# Redesigning a nanobody against a glutaredoxin domain

The target is a glutaredoxin domain-containing protein from flowering plants (Mesangiospermae).

Target sequence: MDKVIMKLASERAVVVFVRSNCGMCHAVTSLLQGELGVNAAVHELDKDPRGRDMERELSRRLGGAAVPAVFVGGSLVGGTNRVMSLHLAGDLVPMLKNAGALWL

Starting nanobody, numbered sequentially rather than by an antibody scheme: QWQLVESGGGLVQAGGSLRLSCTASGRSIIDYIDGWYRQTAGNEREWVAFISESGRTLYADSVKGRFTISRDNAKNTVYLQMNSLKPEDTAVYYCARIELPRNSVQPKEYWGQGTPVTVSS

Co-folded model of the target and the binder:
């Protein structure tokens, strides 16, 4: 399951794993896509036959809720609280630029 | 390490206002942010607003323009001013302090016990 997640997470500069009925996921995708203009790939686990196994692995890596799980440049950044915290600290935008997800 | 106590919840009519308070006690040398979340019965907890130590803020789309988060550092207290309240804002409101440890995807979270808010139509 690790290899499946990492392959999907490496296909785009920003990949977000979500559930379609998830308010915390909407907060993160709204920040990335709406506020920051990132062209993030959104992968809905509740619509993937492997989704339960992926949720188990993502929950293990995040130490809590499995979604949202945000990958930047193929590396796990974190869930909602971590991503929002990085943004408020001024660290998220440089990370996105370094991964080629934002264009100046 | 952090103890958080919310207050200010209650019953209010639609269109009205409430101010929630969250007082933190304890110590940390790690940077943190403060925030508000809300939860209705049978649903997952929903993020509402964050404020950084420097005073930068971020709001959920559903509350932008109606809610204002602020901080009084002297009192170690975070406020949520809720204006133009709607019945959809009815929830238990939780304050949180989120420590930002270096090189971790797992922030350490401290939560209050919650303060109920009911907005009648």
């Amino acid at each position: 399951m690790d290899k499946v997640i990492m392959k999907l997470a490496s296909e785009r500069a920003v990949v977000v794993f979500v559930r379609s009925n998830c308010g915390m996921c909407h907060a993160v995708t709204s920040l990335l896509q709406g506020e920051l203009g990132v062209n993030a790939a959104v992968h809905e686990l509740d619509k993937d036959p492997r989704g339960r196994d992926m949720e188990r692995e993502l929950s293990r890596r995040l130490g809590g809720a499995a979604v949202p799980a945000v990958f930047v440049g193929g590396s796990l950044v974190g869930g909602t609280n971590r991503v929002m915290s990085l943004h408020l600290a001024g660290d998220l935008v440089p990370m996105l630029k370094n991964a080629g997800a934002l264009w100046l | 390490q952090w103890q958080l106590v919310e207050s200010g919840g209650g019953l209010v009519q639609a269109g009205g206002s409430l101010r929630l308070s969250c007082t933190a006690s304890g110590r940390s040398i790690i940077d943190y942010i403060d925030g508000w979340y809300r939860q209705t019965a049978g649903n997952e907890r929903e993020w509402v607003a964050f404020i950084s130590e420097s005073g930068r803020t971020l709001y959920a789309d559903s509350v932008k323009g109606r809610f204002t988060i602020s901080r009084d550092n002297a009192k170690n207290t975070v406020y949520l001013q809720m204006n133009s309240l709607k019945p959809e804002d009815t929830a238990v409101y939780y304050c949180a302090r989120i420590e930002l440890p270096r090189n971790s995807v797992q922030p350490k979270e401290y939560w209050g016990q919650g303060t109920p808010v009911t907005v009648s139509s």

All structures and binding changes described here are computed predictions, not laboratory measurements.

## 1. L100I and P107V

After L100I and P107V, both in CDR3, the binder is predicted to bind more tightly. I100 rests against target S85, as the leucine does. V107 keeps the proline's contact with target R82 but loses the one with N81. Since no new contact explains the gain, it may be that β-branched side chains suit the loop's conformation. Both changes are carried forward.

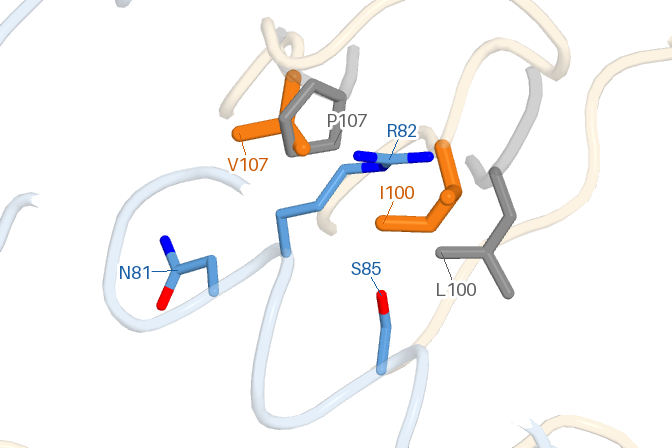
P107V and L100I beside target N81, R82 and S85, with old side chains in gray, new ones in orange and target residues in blue. Dashes in these pictures mark polar contacts in a single prediction; a bond that most other predictions lack is treated as absent in the text.

## 2. L58F and V107L

Relative to the best design so far, the variant with L58F and V107L is predicted to bind far worse. In CDR2, L58 lies against M84, H87 and L88 of a target helix, while binder V107 meets R82 on the same helix. The variant cannot be placed reliably, so its contacts are unknown. Both replacements are hydrophobic but larger, which suggests that at least one site lacks the room.

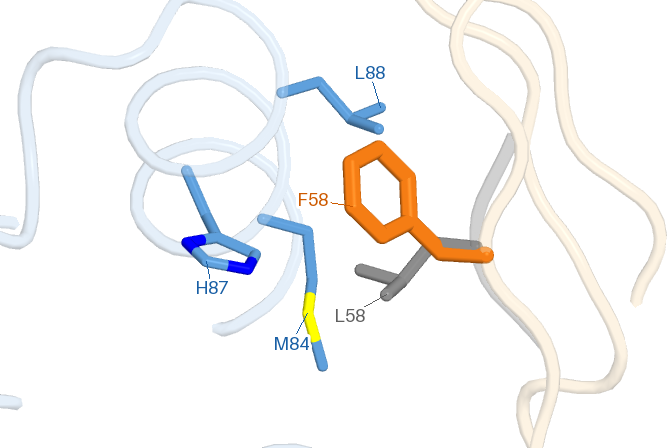
L58F laid onto the earlier design's pose, with target M84, H87 and L88.

## 3. F50L and R56Y

The binder bearing F50L and R56Y underperforms the best design so far in the prediction. In CDR2, F50 spans target N81, M84 and L88, and the smaller leucine no longer reaches N81. Binder R56 lies along target L88 and hydrogen-bonds to its backbone, whereas the tyrosine only grazes it. Binder L58 also loses target M84, and binder D61 loses its hydrogen bond to target S30. Either change could account for this thinner interface.

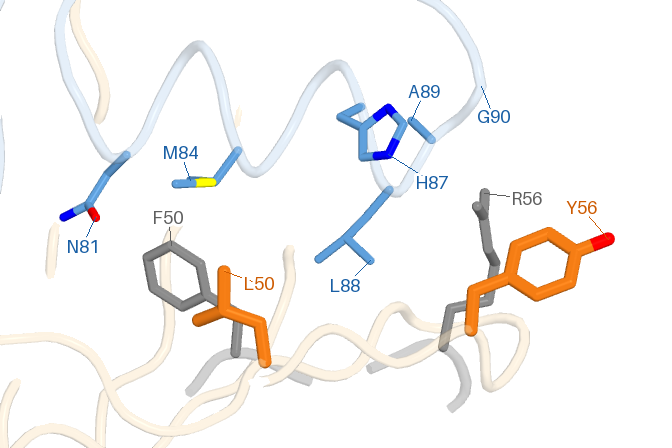
F50L and R56Y with target N81, M84, H87 and L88.

## 4. F50L and V105Y

Pairing F50L with V105Y is expected to weaken the complex. In CDR3, V105 sits on the target strand at L76 and V77. The tyrosine keeps L76, trades V77 for R61 and L62, and hydrogen-bonds to the R61 backbone. Meanwhile, binder L50 again falls short of target N81, and the bond from binder D61 to target S30 again disappears. These repeated losses cast suspicion on F50L, although it is not tested alone.

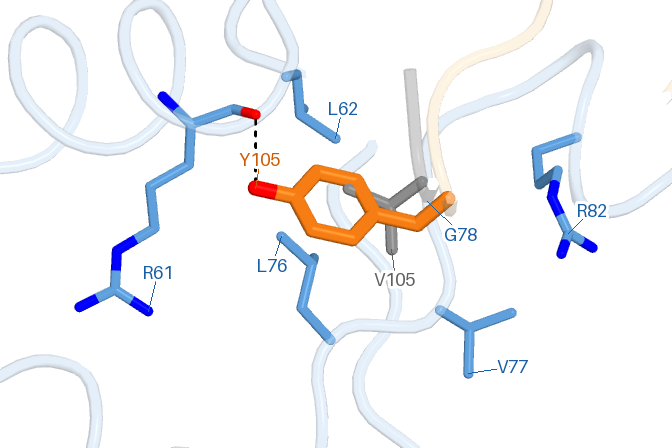
V105Y among target R61, L62, L76 and V77.

## 5. Q106K and V107Y

Together, Q106K and V107Y sharply reduce predicted affinity. Binder Q106 normally hydrogen-bonds to the backbone of target R61 and nestles against L62 and G63. The variant has no dependable binding geometry, so I can only infer a cause. Lysine would bring a positive charge near target R60 and R61, and tyrosine may be too large for the valine's place against target R82.

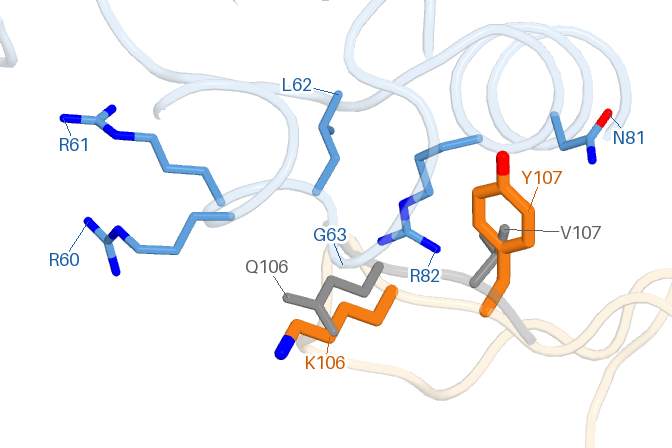
Q106K and V107Y with target R60 to G63, N81 and R82.

## 6. I98F, V105P and Q106T

After I98F, V105P and Q106T, the binder is expected to bind more loosely. These CDR3 positions ordinarily touch separate parts of the target: I98 meets N81, V105 meets L76 and V77, and Q106 meets R61 to G63. The new arrangement is too uncertain to read. A bulky ring, a constrained backbone or a shortened polar side chain could each be responsible.

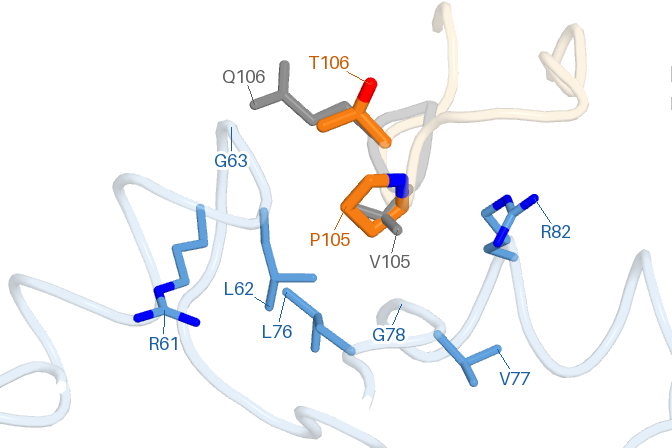
V105P and Q106T near target R61 to G63 and L76 to G78.

## 7. L58I and S104F

Compared with the best design so far, the L58I and S104F variant is predicted to bind worse. Binder I58 keeps target L88 but exchanges M84 and H87 for L31. Binder position 104 hydrogen-bonds to target R82 through its own backbone, so phenylalanine preserves that bond while adding no steady packing. The visible loss is at 58, suggesting that leucine's shape matters as well as its hydrophobicity.

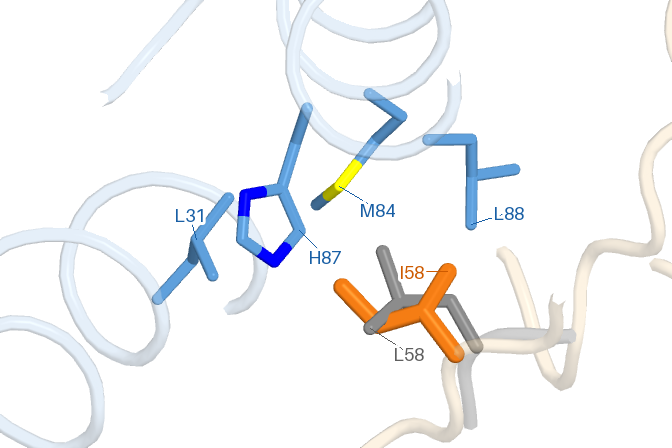
L58I with target L31, M84, H87 and L88.

## 8. R56Y and V105I

The binder carrying R56Y and V105I falls far below the best design so far in computed binding. No trustworthy pose emerges. Isoleucine is a modest enlargement of the valine that lies on target L76 and V77. Tyrosine, however, removes the arginine that bonds to the backbone of target L88. Given variant 3, I suspect R56Y more, though V105I may contribute to the larger drop.

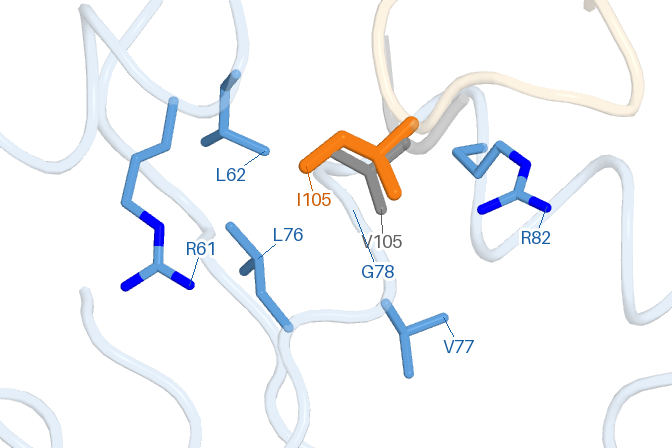
V105I near target L62, L76, V77 and R82.

## 9. F50R, I98M and S104M

The combination of F50R, I98M and S104M is expected to weaken the complex greatly. Its docking is unresolved, leaving the fate of binder I98's contact with target N81 and binder S104's bond to target R82 unknown. Chemically, F50R is the most suspicious change. It puts a charge where an aromatic ring covers target M84 and L88, and those side chains cannot repay the cost of burying it.

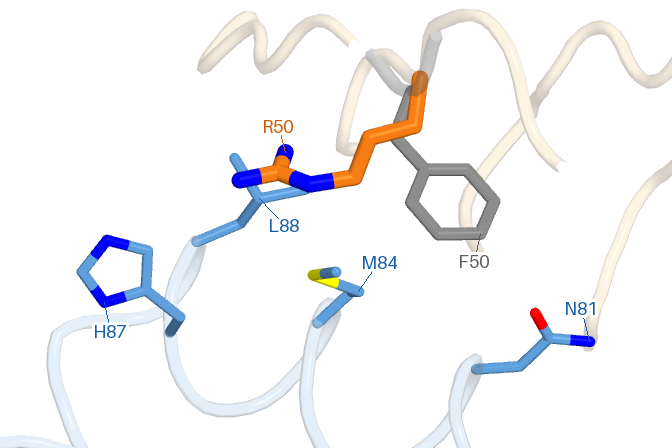
F50R superimposed on the earlier design's pose, with target N81, M84, H87 and L88.

## 10. R56W, I98W and V105L

For the modelled complex, R56W, I98W and V105L together are strongly affinity-reducing. The original residues contact target L88, N81 and the L76–V77 strand, respectively, but their replacements cannot be located with confidence. Tryptophan is a rigid substitute for arginine's flexible reach, and at binder position 98 it may crowd the target helix.

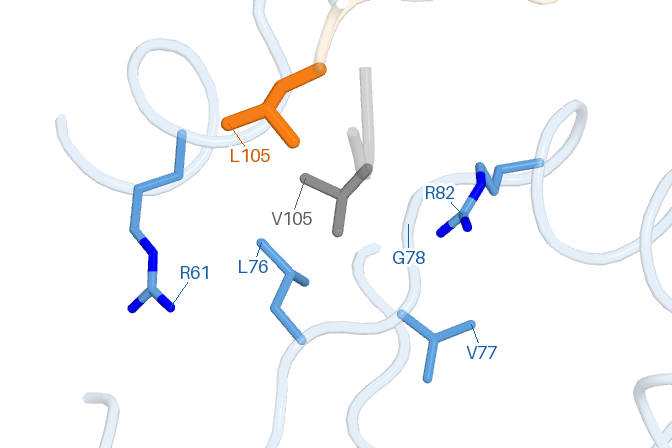
V105L laid onto the earlier design's pose, with target R61, L76 to G78 and R82.

## 11. L58D and I100W

After L58D and I100W, the binder is predicted to bind much more loosely. There is no reliable structure to inspect. Aspartate would replace leucine's packing against target M84, H87 and L88 with a carboxylate that prefers water. Tryptophan would need much more space than isoleucine beside target S85. Either could plausibly disrupt the fit.

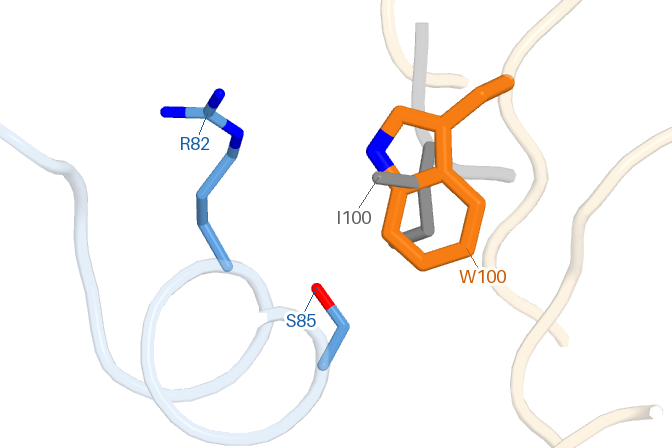
I100W placed on the earlier design's pose, beside target R82 and S85.

## 12. S52W and R56V

Relative to the best design so far, S52W with R56V is expected to bind far worse. Both original CDR2 residues touch target L88, and the variant finds no convincing placement. Tryptophan may overfill the serine's space, while valine's side chain cannot donate a hydrogen bond. Arginine probably suits this spot because L88 lies near the helix's C-terminal end, where backbone carbonyls are available to donors.

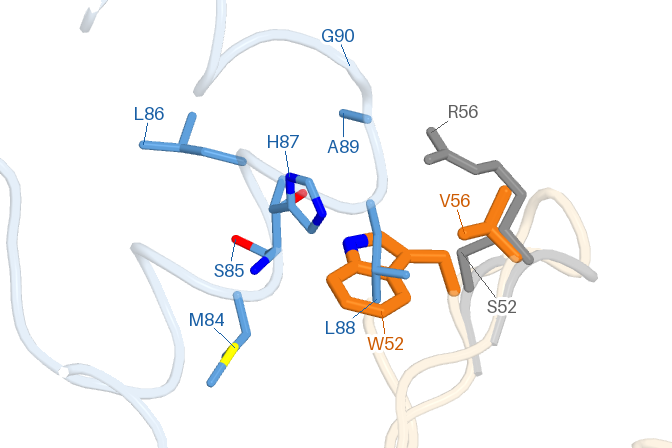
R56V and S52W overlaid on the earlier design's pose, along target M84 to G90.

## 13. I29D, I30G and I100L

The binder bearing I29D, I30G and I100L is predicted to underperform the best design so far. Positions 29 and 30, in CDR1, make no lasting target contact before or after. The restored L100 still touches target S85, and binder Q106 even gains a hydrogen bond to the backbone of target R60. The contacts therefore do not explain the decline, which might reflect an altered CDR1 shape or the partial reversal of variant 1.

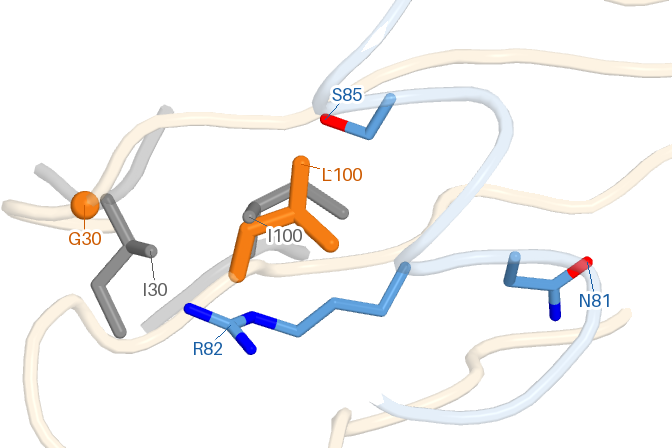
I100L and I30G, shown with target N81, R82 and S85.

## 14. P101L and V105P

Making P101L and V105P together is expected to strengthen the complex. Binder P101 has no steady target contact, whereas L101 forms a backbone hydrogen bond to target R82. Binder P105 keeps target L76 but gives up V77, and framework Y37 loses its packing against target M24.

Moving the proline may free the backbone at 101 while stiffening the loop at 105. V105P also appears in the weaker variant 6, so it does not guarantee a gain. Both changes are carried forward.

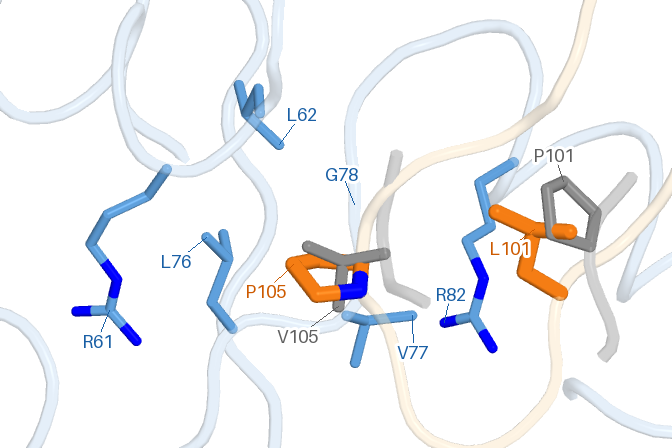
V105P and P101L with target L76, V77 and R82.

## 15. I33V, K108I and E109M

In the modelled complex, I33V, K108I and E109M are jointly affinity-enhancing. In CDR1, V33 keeps target S85 but no longer reaches L88. Binder position 108 makes no steady target contact as either residue. M109 replaces the glutamate's hydrogen bond to target N81 with packing, and binder Y37 settles against N81 as binder I98 draws back.

Exchanging a charged group for a flexible nonpolar one may make this patch easier to bury, but no change is isolated here. All three join the best design so far.

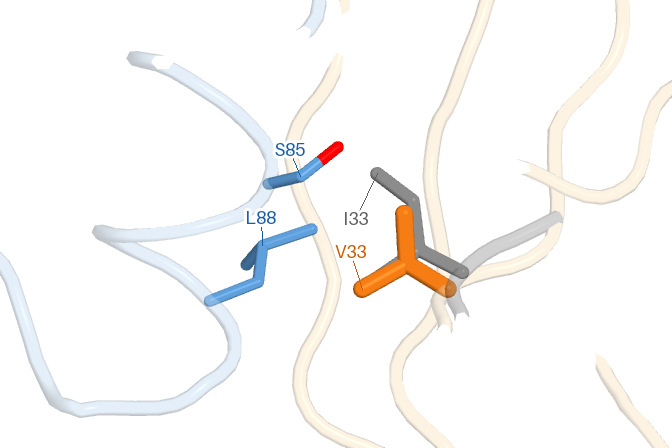
I33V beside target S85 and L88.

## 16. V33I and S52T

After V33I and S52T, the binder is predicted to bind far more loosely. The contacts give no explanation: I33 still touches target S85, and T52 still touches target L88. Each change adds just one carbon, so tight packing along the helix is a possible cause. Earlier designs accommodate I33, which points tentatively to the threonine or to the combination.

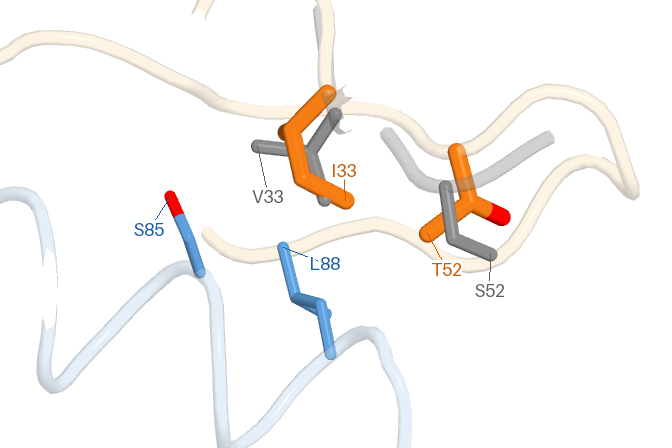
V33I and S52T with target S85 and L88.

## 17. I98L, I100Y and R102L

Against the best design so far, the variant with I98L, I100Y and R102L is predicted to bind much worse. Locally, the contacts look richer. Binder L98 packs against target N81, which I98 only brushes, and Y100 reaches target L86 as well as S85. Binder R102 merely grazes target R82, whereas L102 bonds to it through its own backbone and touches target D91.

Binder Y37 does lose its packing against N81, but that hardly explains so large a drop. Replacing arginine with leucine near the acidic D91 may be costly, as may fitting in the tyrosine. These changes are not kept.

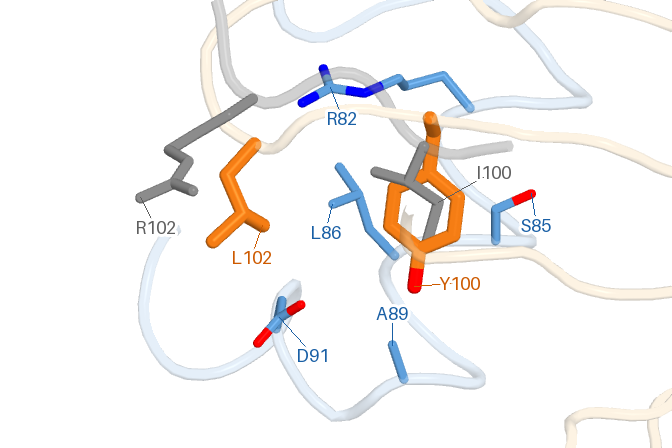
I100Y and R102L with target R82, S85, L86, A89 and D91.

## The final design

The best design overall is variant 15, which is predicted to bind far better than the starting nanobody and has a confidently modelled interface. It carries I33V, L100I, P101L, V105P, P107V, K108I and E109M.

Final sequence: QWQLVESGGGLVQAGGSLRLSCTASGRSIIDYVDGWYRQTAGNEREWVAFISESGRTLYADSVKGRFTISRDNAKNTVYLQMNSLKPEDTAVYYCARIEILRNSPQVIMYWGQGTPVTVSS

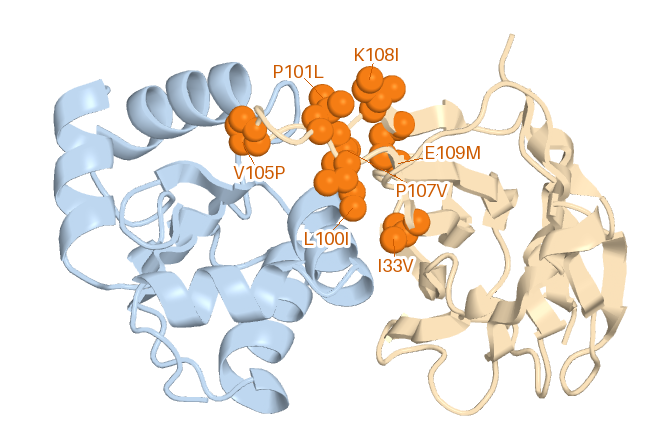
The whole final complex, with the target in pale blue, the binder in pale orange and side chains that differ from the start as orange spheres.

## What this target wants from a binder

The predictions favor a close fit along the target helix from N81 to L88. Its hydrophobic M84 and L88 are best served, among the variants tried, by an aromatic F50 and an aliphatic L58 on the binder. Framework W47 extends that cover from target M84 to M24 and A27. At the helix end, the favored binder keeps a small S52 against target L88, with R56 donating hydrogen bonds to the backbone of target H87 and L88.

Elsewhere on the helix, the predictions favor modestly sized nonpolar side chains: binder V33 and I100 on target S85, V107 on target N81 and R82, and M109 on target N81, alongside the hydrogen-bonding framework Y37. CDR3 also seems to depend on its backbone shape. The main chain of L101 and S104 bonds to target R82, P105 rests on target L76, and the neutral, polar Q106 reaches the backbone of target R61.

The predictions disfavor charges at binder positions 50 and 58, replacement of R56 or Q106, larger residues at 52 and 107, and aromatic rings at 98 and 100. Because every variant combines changes, these preferences remain inferences. Extra contacts alone are a poor guide, and the predicted gains all come from designs that leave CDR2 intact while adjusting CDR3 without adding aromatic bulk.